Designing a minibinder against a Falkowbacteria protein

The target is an N-terminal domain-containing protein from Candidatus Falkowbacteria, possibly just one domain of it: MTISVKSNWTGSKNTSELVRKQIAERWGEDEAKRYNPFENCLTFKQWLKNGCVVRKDEKAIRSFIVIEKKDKKTGAVIEKRLKTIYLFYEKQVESRA

The starting binder has 84 residues: NLPFDVFSIFAVLPLPGSDNPDDYVEVDVYFYVDKKTGKVDIIHVEEDYNAKNPGKYSVEVEIDSEKNSDGTYTIDAVIRPVKN

In silico complex, binder last:
Amino acid sequence: MTISVKSNWTGSKNTSELVRKQIAERWGEDEAKRYNPFENCLTFKQWLKNGCVVRKDEKAIRSFIVIEKKDKKTGAVIEKRLKTIYLFYEKQVESRA
Amino acid sequence: NLPFDVFSIFAVLPLPGSDNPDDYVEVDVYFYVDKKTGKVDIIHVEEDYNAKNPGKYSVEVEIDSEKNSDGTYTIDAVIRPVKN
Repeated sequence: MTISVKSNWTGSKNTSELVRKQIAERWGEDEAKRYNPFENCLTFKQWLKNGCVVRKDEKAIRSFIVIEKKDKKTGAVIEKRLKTIYLFYEKQVESRA
Repeated sequence: NLPFDVFSIFAVLPLPGSDNPDDYVEVDVYFYVDKKTGKVDIIHVEEDYNAKNPGKYSVEVEIDSEKNSDGTYTIDAVIRPVKN
């Protein structure tokens, strides 16, 4: 059964490469070629929603997104901060079905 | 059909040593409960800080559970931001 997963990922090329490098370090370059940020490297909640659970003792892959605070009246960016995103690659999860 | 149940807890907690309402952490804790024994395994903890110096902090998590005679679980959880 092919697991079909959809992500609302909005990251950049830099964060995608950051994740790909971590996959390559853990499972090799051939595996990293299979990385798809929309399908096979998702958050814990995204995996659960798609019927998958993260195996015990798996370590998350870390990425980030930029959070912008904007002035509601002008739309100008007032503040930026980084939010750590915890991801799990498909080799770290098992189907619940 | 899995040998465990999956649960999560979400909390928004003030950071220790700060009176600033903008100094907080949002914590998601994911854990398994063994269906046979009721024993808990914390699987994954996510920490999202709203603070100037988030590296000064970490989150301590303790979860315990007991399986009741009716098949439900009693869950006791402590989620505590700490200053390193």

The target site includes helical residues F44, K45 and L48, strand residues V53, V54, R81, K83 and Y86, and loop residues R55, K56, E58, A60, F88, R96 and A97. It offers hydrophobic side chains among many positive charges.

All structures and outcomes here are computed, and none is measured. Each step makes substitutions in the template, the best binder so far.

Step 1. V6L enlarges a side chain on the binder's first strand, and Y49Q removes a ring from its third. The starting binder has no reliable pose, so neither old residue has known contacts. The predicted effect is negative. The variant also lacks a dependable pose, leaving the decline unexplained.

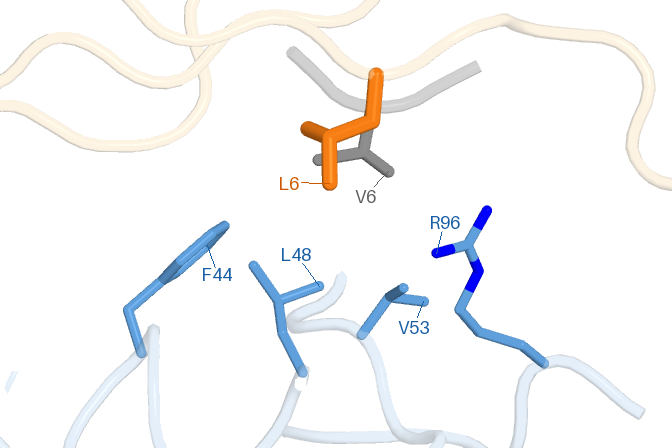
V6L with target F44, L48, V53 and R96; close-ups show the old side chain in gray, the new in orange and target residues in blue. Here and below, any dashes link polar atoms that lie close in one sampled model; the discussion ignores those that don't recur across predictions.

Step 2. Y32W puts a larger ring on the second strand, while E46N removes a charge from the third. The old contacts are again unknown. This variant is predicted to bind more weakly, and its placement is too uncertain to suggest why.

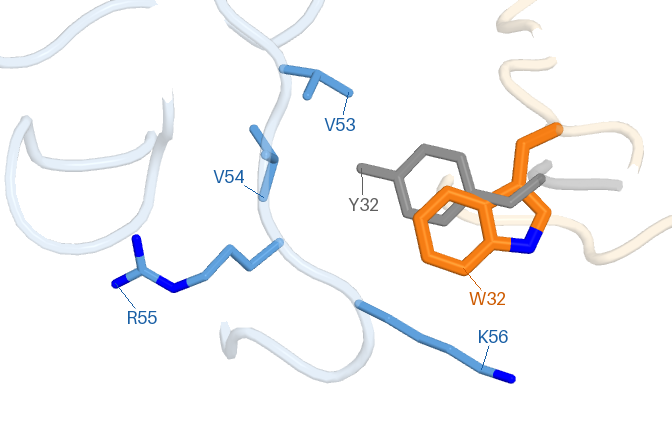
Y32W with target V53, V54, R55 and K56.

Step 3. I43W and E46F place aromatic rings at two third-strand positions with no established partners. Weaker binding is predicted. There is still no trustworthy pose to interpret, and the starting sequence remains the template.

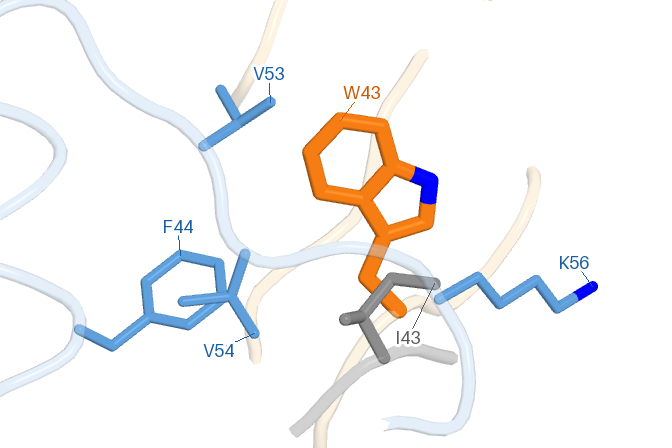
I43W with target F44, V53, V54 and K56.

Step 4. Y30F removes a hydroxyl from the second strand, and I43V trims a carbon from the third, both at positions without known contacts. The pair is predicted to bind far more tightly and becomes the template. A clear pose emerges, with binder F30 against target F44 and K45, and binder V43 also against target F44. Shedding a polar group and a little bulk may let the sheet settle around that target ring, though the two contributions cannot be separated.

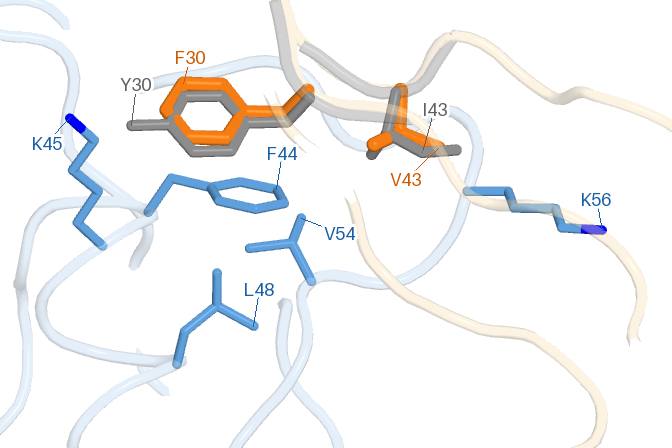
Y30F and I43V with target F44, K45, L48, V54 and K56.

Step 5. V6Y enlarges a residue that touches target L48. D48E lengthens a third-strand acid that forms a salt bridge with target R81 and rests against target K83. The predicted effect is strongly negative, and the pose becomes uncertain. Tyrosine could crowd a small hydrophobic contact, or glutamate could misplace the charge.

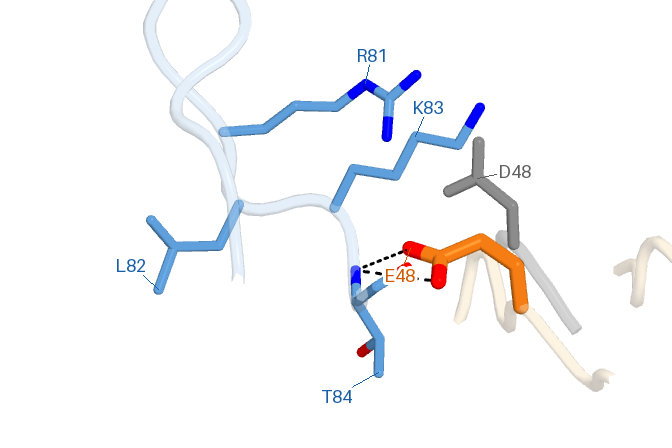
D48E with target R81, L82, K83 and T84.

Step 6. N50R replaces a third-strand asparagine that only grazes target R81. The variant is predicted to bind more tightly, so R50 joins the template. It lies against target R81 despite their shared positive charge. Arginines can stack their flat ends and long stems, and this added contact may outweigh the repulsion.

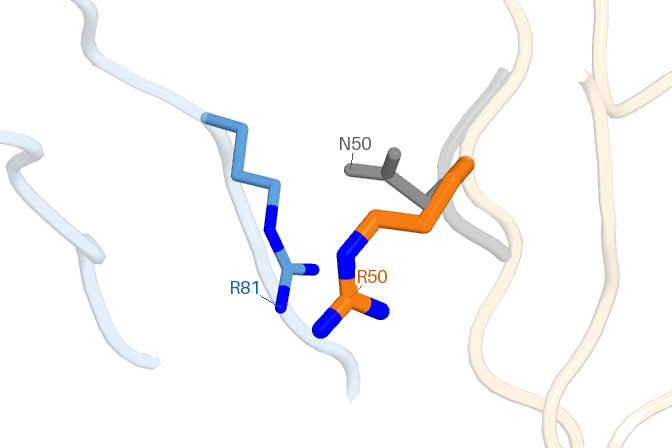
N50R with target R81.

Step 7. D28E lengthens a second-strand acid that forms a salt bridge with target K45. K56A shortens a binder loop residue with no persistent target contact. The predicted effect is positive, and both are carried forward. Binder E28 keeps the bridge, while A56 makes no lasting contact either. Glutamate may reach the lysine more comfortably, or losing a positive charge may suit this basic site; the contacts do not decide between them.

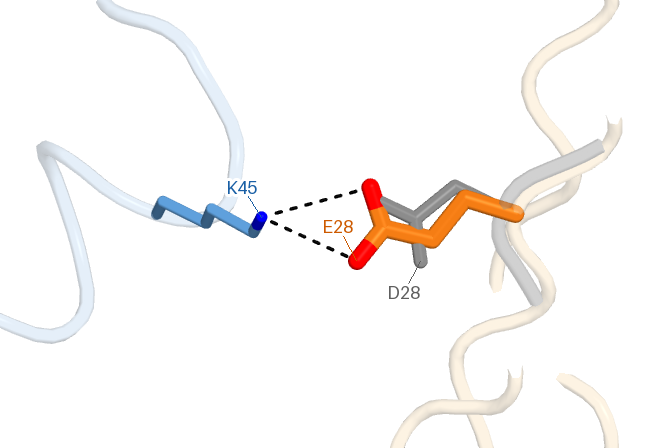
D28E with target K45.

Step 8. F30L replaces the ring that sits against target F44 and K45. Predicted binding is much weaker, with no reliable pose. Leucine is hydrophobic too, so the position probably needs the broad, flat face of a ring to cover the target's phenylalanine and the stem of its lysine.

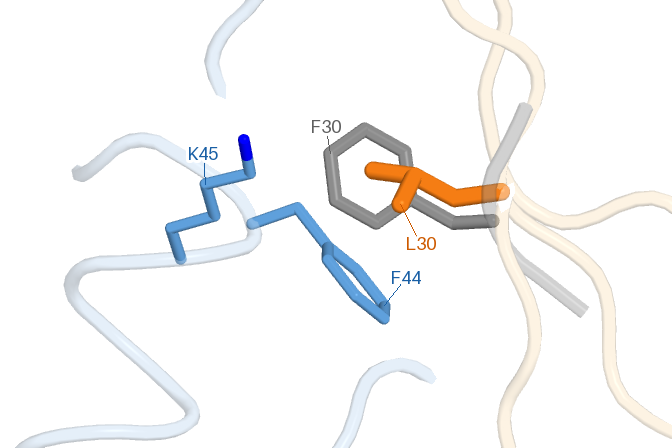
F30L with target F44 and K45.

Step 9. L2D puts an acid in the binder's opening loop, where leucine leans on target R96. R50Y replaces the arginine lying against target R81. Together they are predicted to bind far more weakly, and no clear pose survives. Although aspartate might seem a natural partner for arginine, leucine's nonpolar contact could matter more. Tyrosine might equally be a poor fit beside target R81.

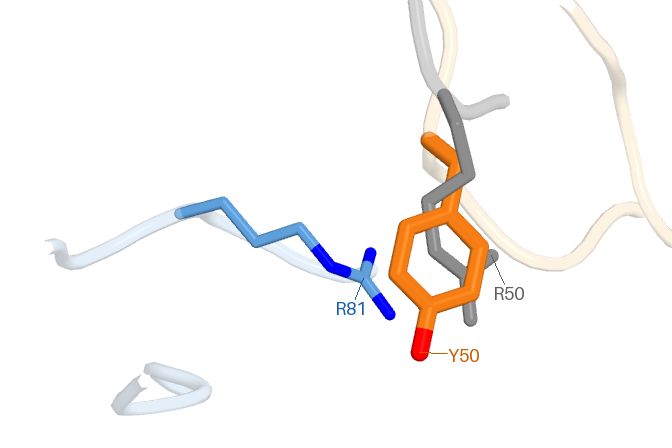
R50Y, overlaid on the template's pose, with target R81.

Step 10. E46D shortens a third-strand residue that packs against target Y86, while keeping its charge. The predicted effect is strongly negative. Aspartate hardly reaches the ring, and neighboring binder E47 loses its backbone hydrogen bond to target Y86. Binder D48 gains a salt bridge with target K83, evidently too little to compensate. Glutamate's extra carbon probably helps seat this stretch of strand.

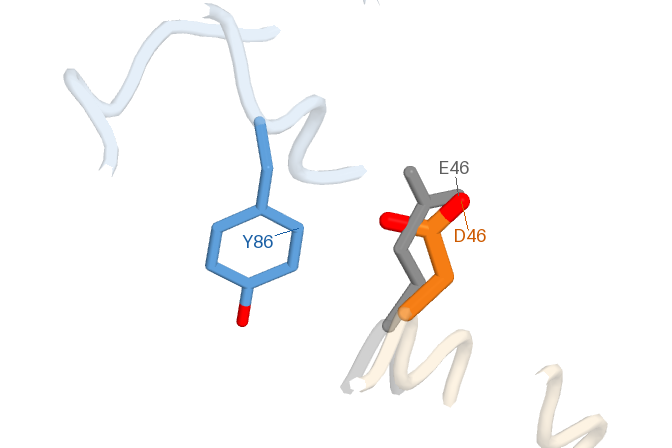
E46D with target Y86.

Step 11. Y32A removes a ring that touches target F44 and hydrogen-bonds to the backbone of target V54. E47S changes the residue with the backbone hydrogen bond to target Y86. The variant is predicted to bind much more weakly and cannot be placed reliably. Alanine can supply neither of tyrosine's interactions, a plausible cause, though serine may also unsettle the third strand.

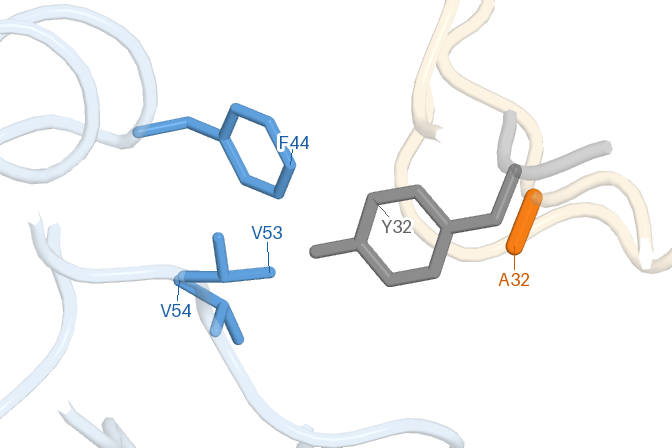
Y32A with target F44, V53 and V54.

Step 12. E46F, this time alone, replaces the glutamate against target Y86. Far weaker binding is predicted, and the pose is no longer clear. An aromatic neighbor on the target does not guarantee room for another ring. Taken with the aspartate result, this suggests a need for a side chain that is both long and slender.

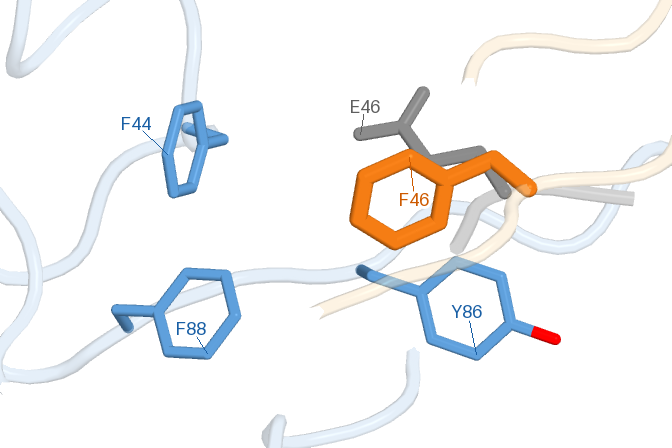
E46F with target F44, Y86 and F88.

Step 13. E28H replaces the acid paired with target K45, and D41N neutralizes a third-strand residue touching target K56. The predicted effect is negative and large, with no dependable pose. Each substitution removes a negative charge beside a target lysine, so lost attraction is a likely reason, though their shares are unknown.

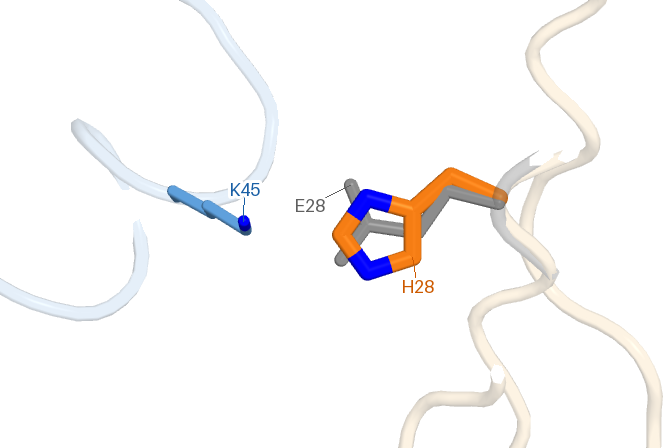
E28H, overlaid on the template's pose, with target K45.

Step 14. L2D again replaces the leucine against target R96, now alongside F30Y, which restores a hydroxyl to the ring contacting target F44 and K45. This pair is predicted to bind far more weakly, and its placement is uncertain. The hydroxyl may be costly to bury, consistent with step 4, but L2D could also account for the loss.

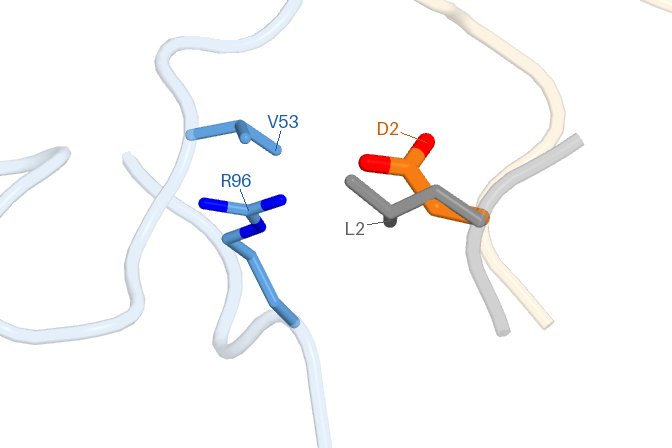
L2D, overlaid on the template's pose, with target V53 and R96.

Step 15. F4E replaces a first-strand ring that touches target V53. Y32K replaces the tyrosine contacting target F44 and the backbone of target V54. Predicted binding weakens sharply, leaving no reliable pose. Both put charges against hydrophobic target surface, where shedding water would probably be costly, and either could be responsible.

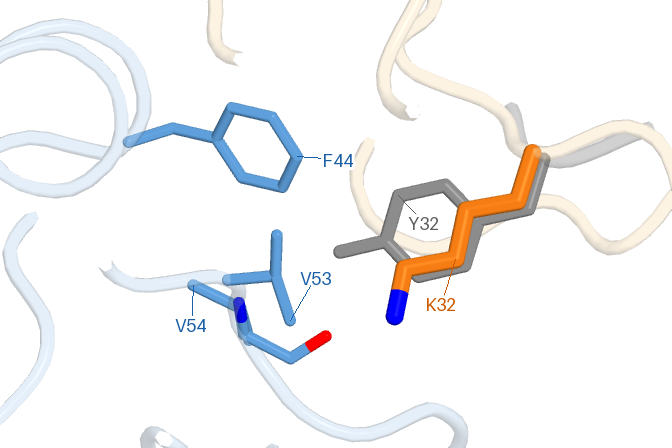
Y32K, overlaid on the template's pose, with target F44, V53 and V54.

Step 16. H44F changes the binder's third-strand histidine, which nestles among target F44, Y86 and F88. The variant is predicted to bind much more weakly and has no clear pose. Despite the aromatic surroundings, histidine's smaller size or polar nitrogens may be what lets it fit.

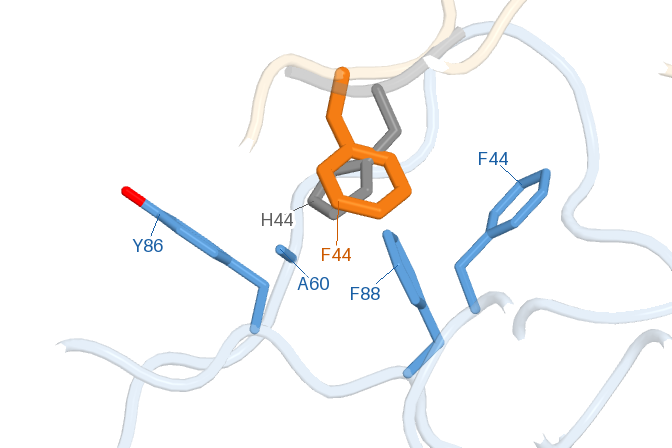
H44F with target F44, A60, Y86 and F88.

The best design is the template from step 7, carrying D28E, Y30F, I43V, N50R and K56A. It has a confidently modelled interface and is predicted to bind far more tightly than the start: NLPFDVFSIFAVLPLPGSDNPDDYVEVEVFFYVDKKTGKVDIVHVEEDYRAKNPGAYSVEVEIDSEKNSDGTYTIDAVIRPVKN

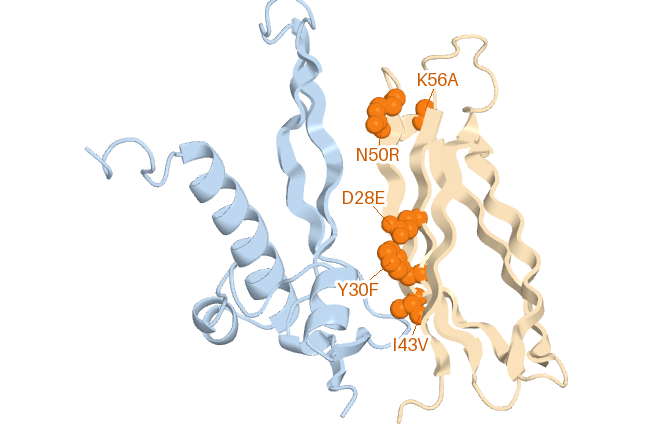
The final complex, with the target in pale blue, the binder in pale orange and side chains that differ from the start as orange spheres.

The predictions favor a closely fitted cluster around target F44: on the binder, phenylalanine at 30, tyrosine at 32, a compact valine at 43 and histidine at 44. The tyrosine and valine also contact target V54. Binder L2, F4 and V6 add nonpolar contacts with target R96, V53 and L48, respectively.

Around this center, the favored design places acids beside target bases: binder E28 with target K45, binder D41 with target K56, and binder D48 with target R81 and K83. Binder E46 and the backbone hydrogen bond of E47 hold target Y86. Like charges are tolerated in places, with binder R50 against target R81 and binder K39 near target K56.

The clearest things to avoid, each predicted to weaken binding greatly on its own, are leucine at binder position 30, phenylalanine at 44, and aspartate or phenylalanine at 46. Paired substitutions also argue, less directly, against putting charges on the nonpolar contacts or removing the acids beside the target's lysines.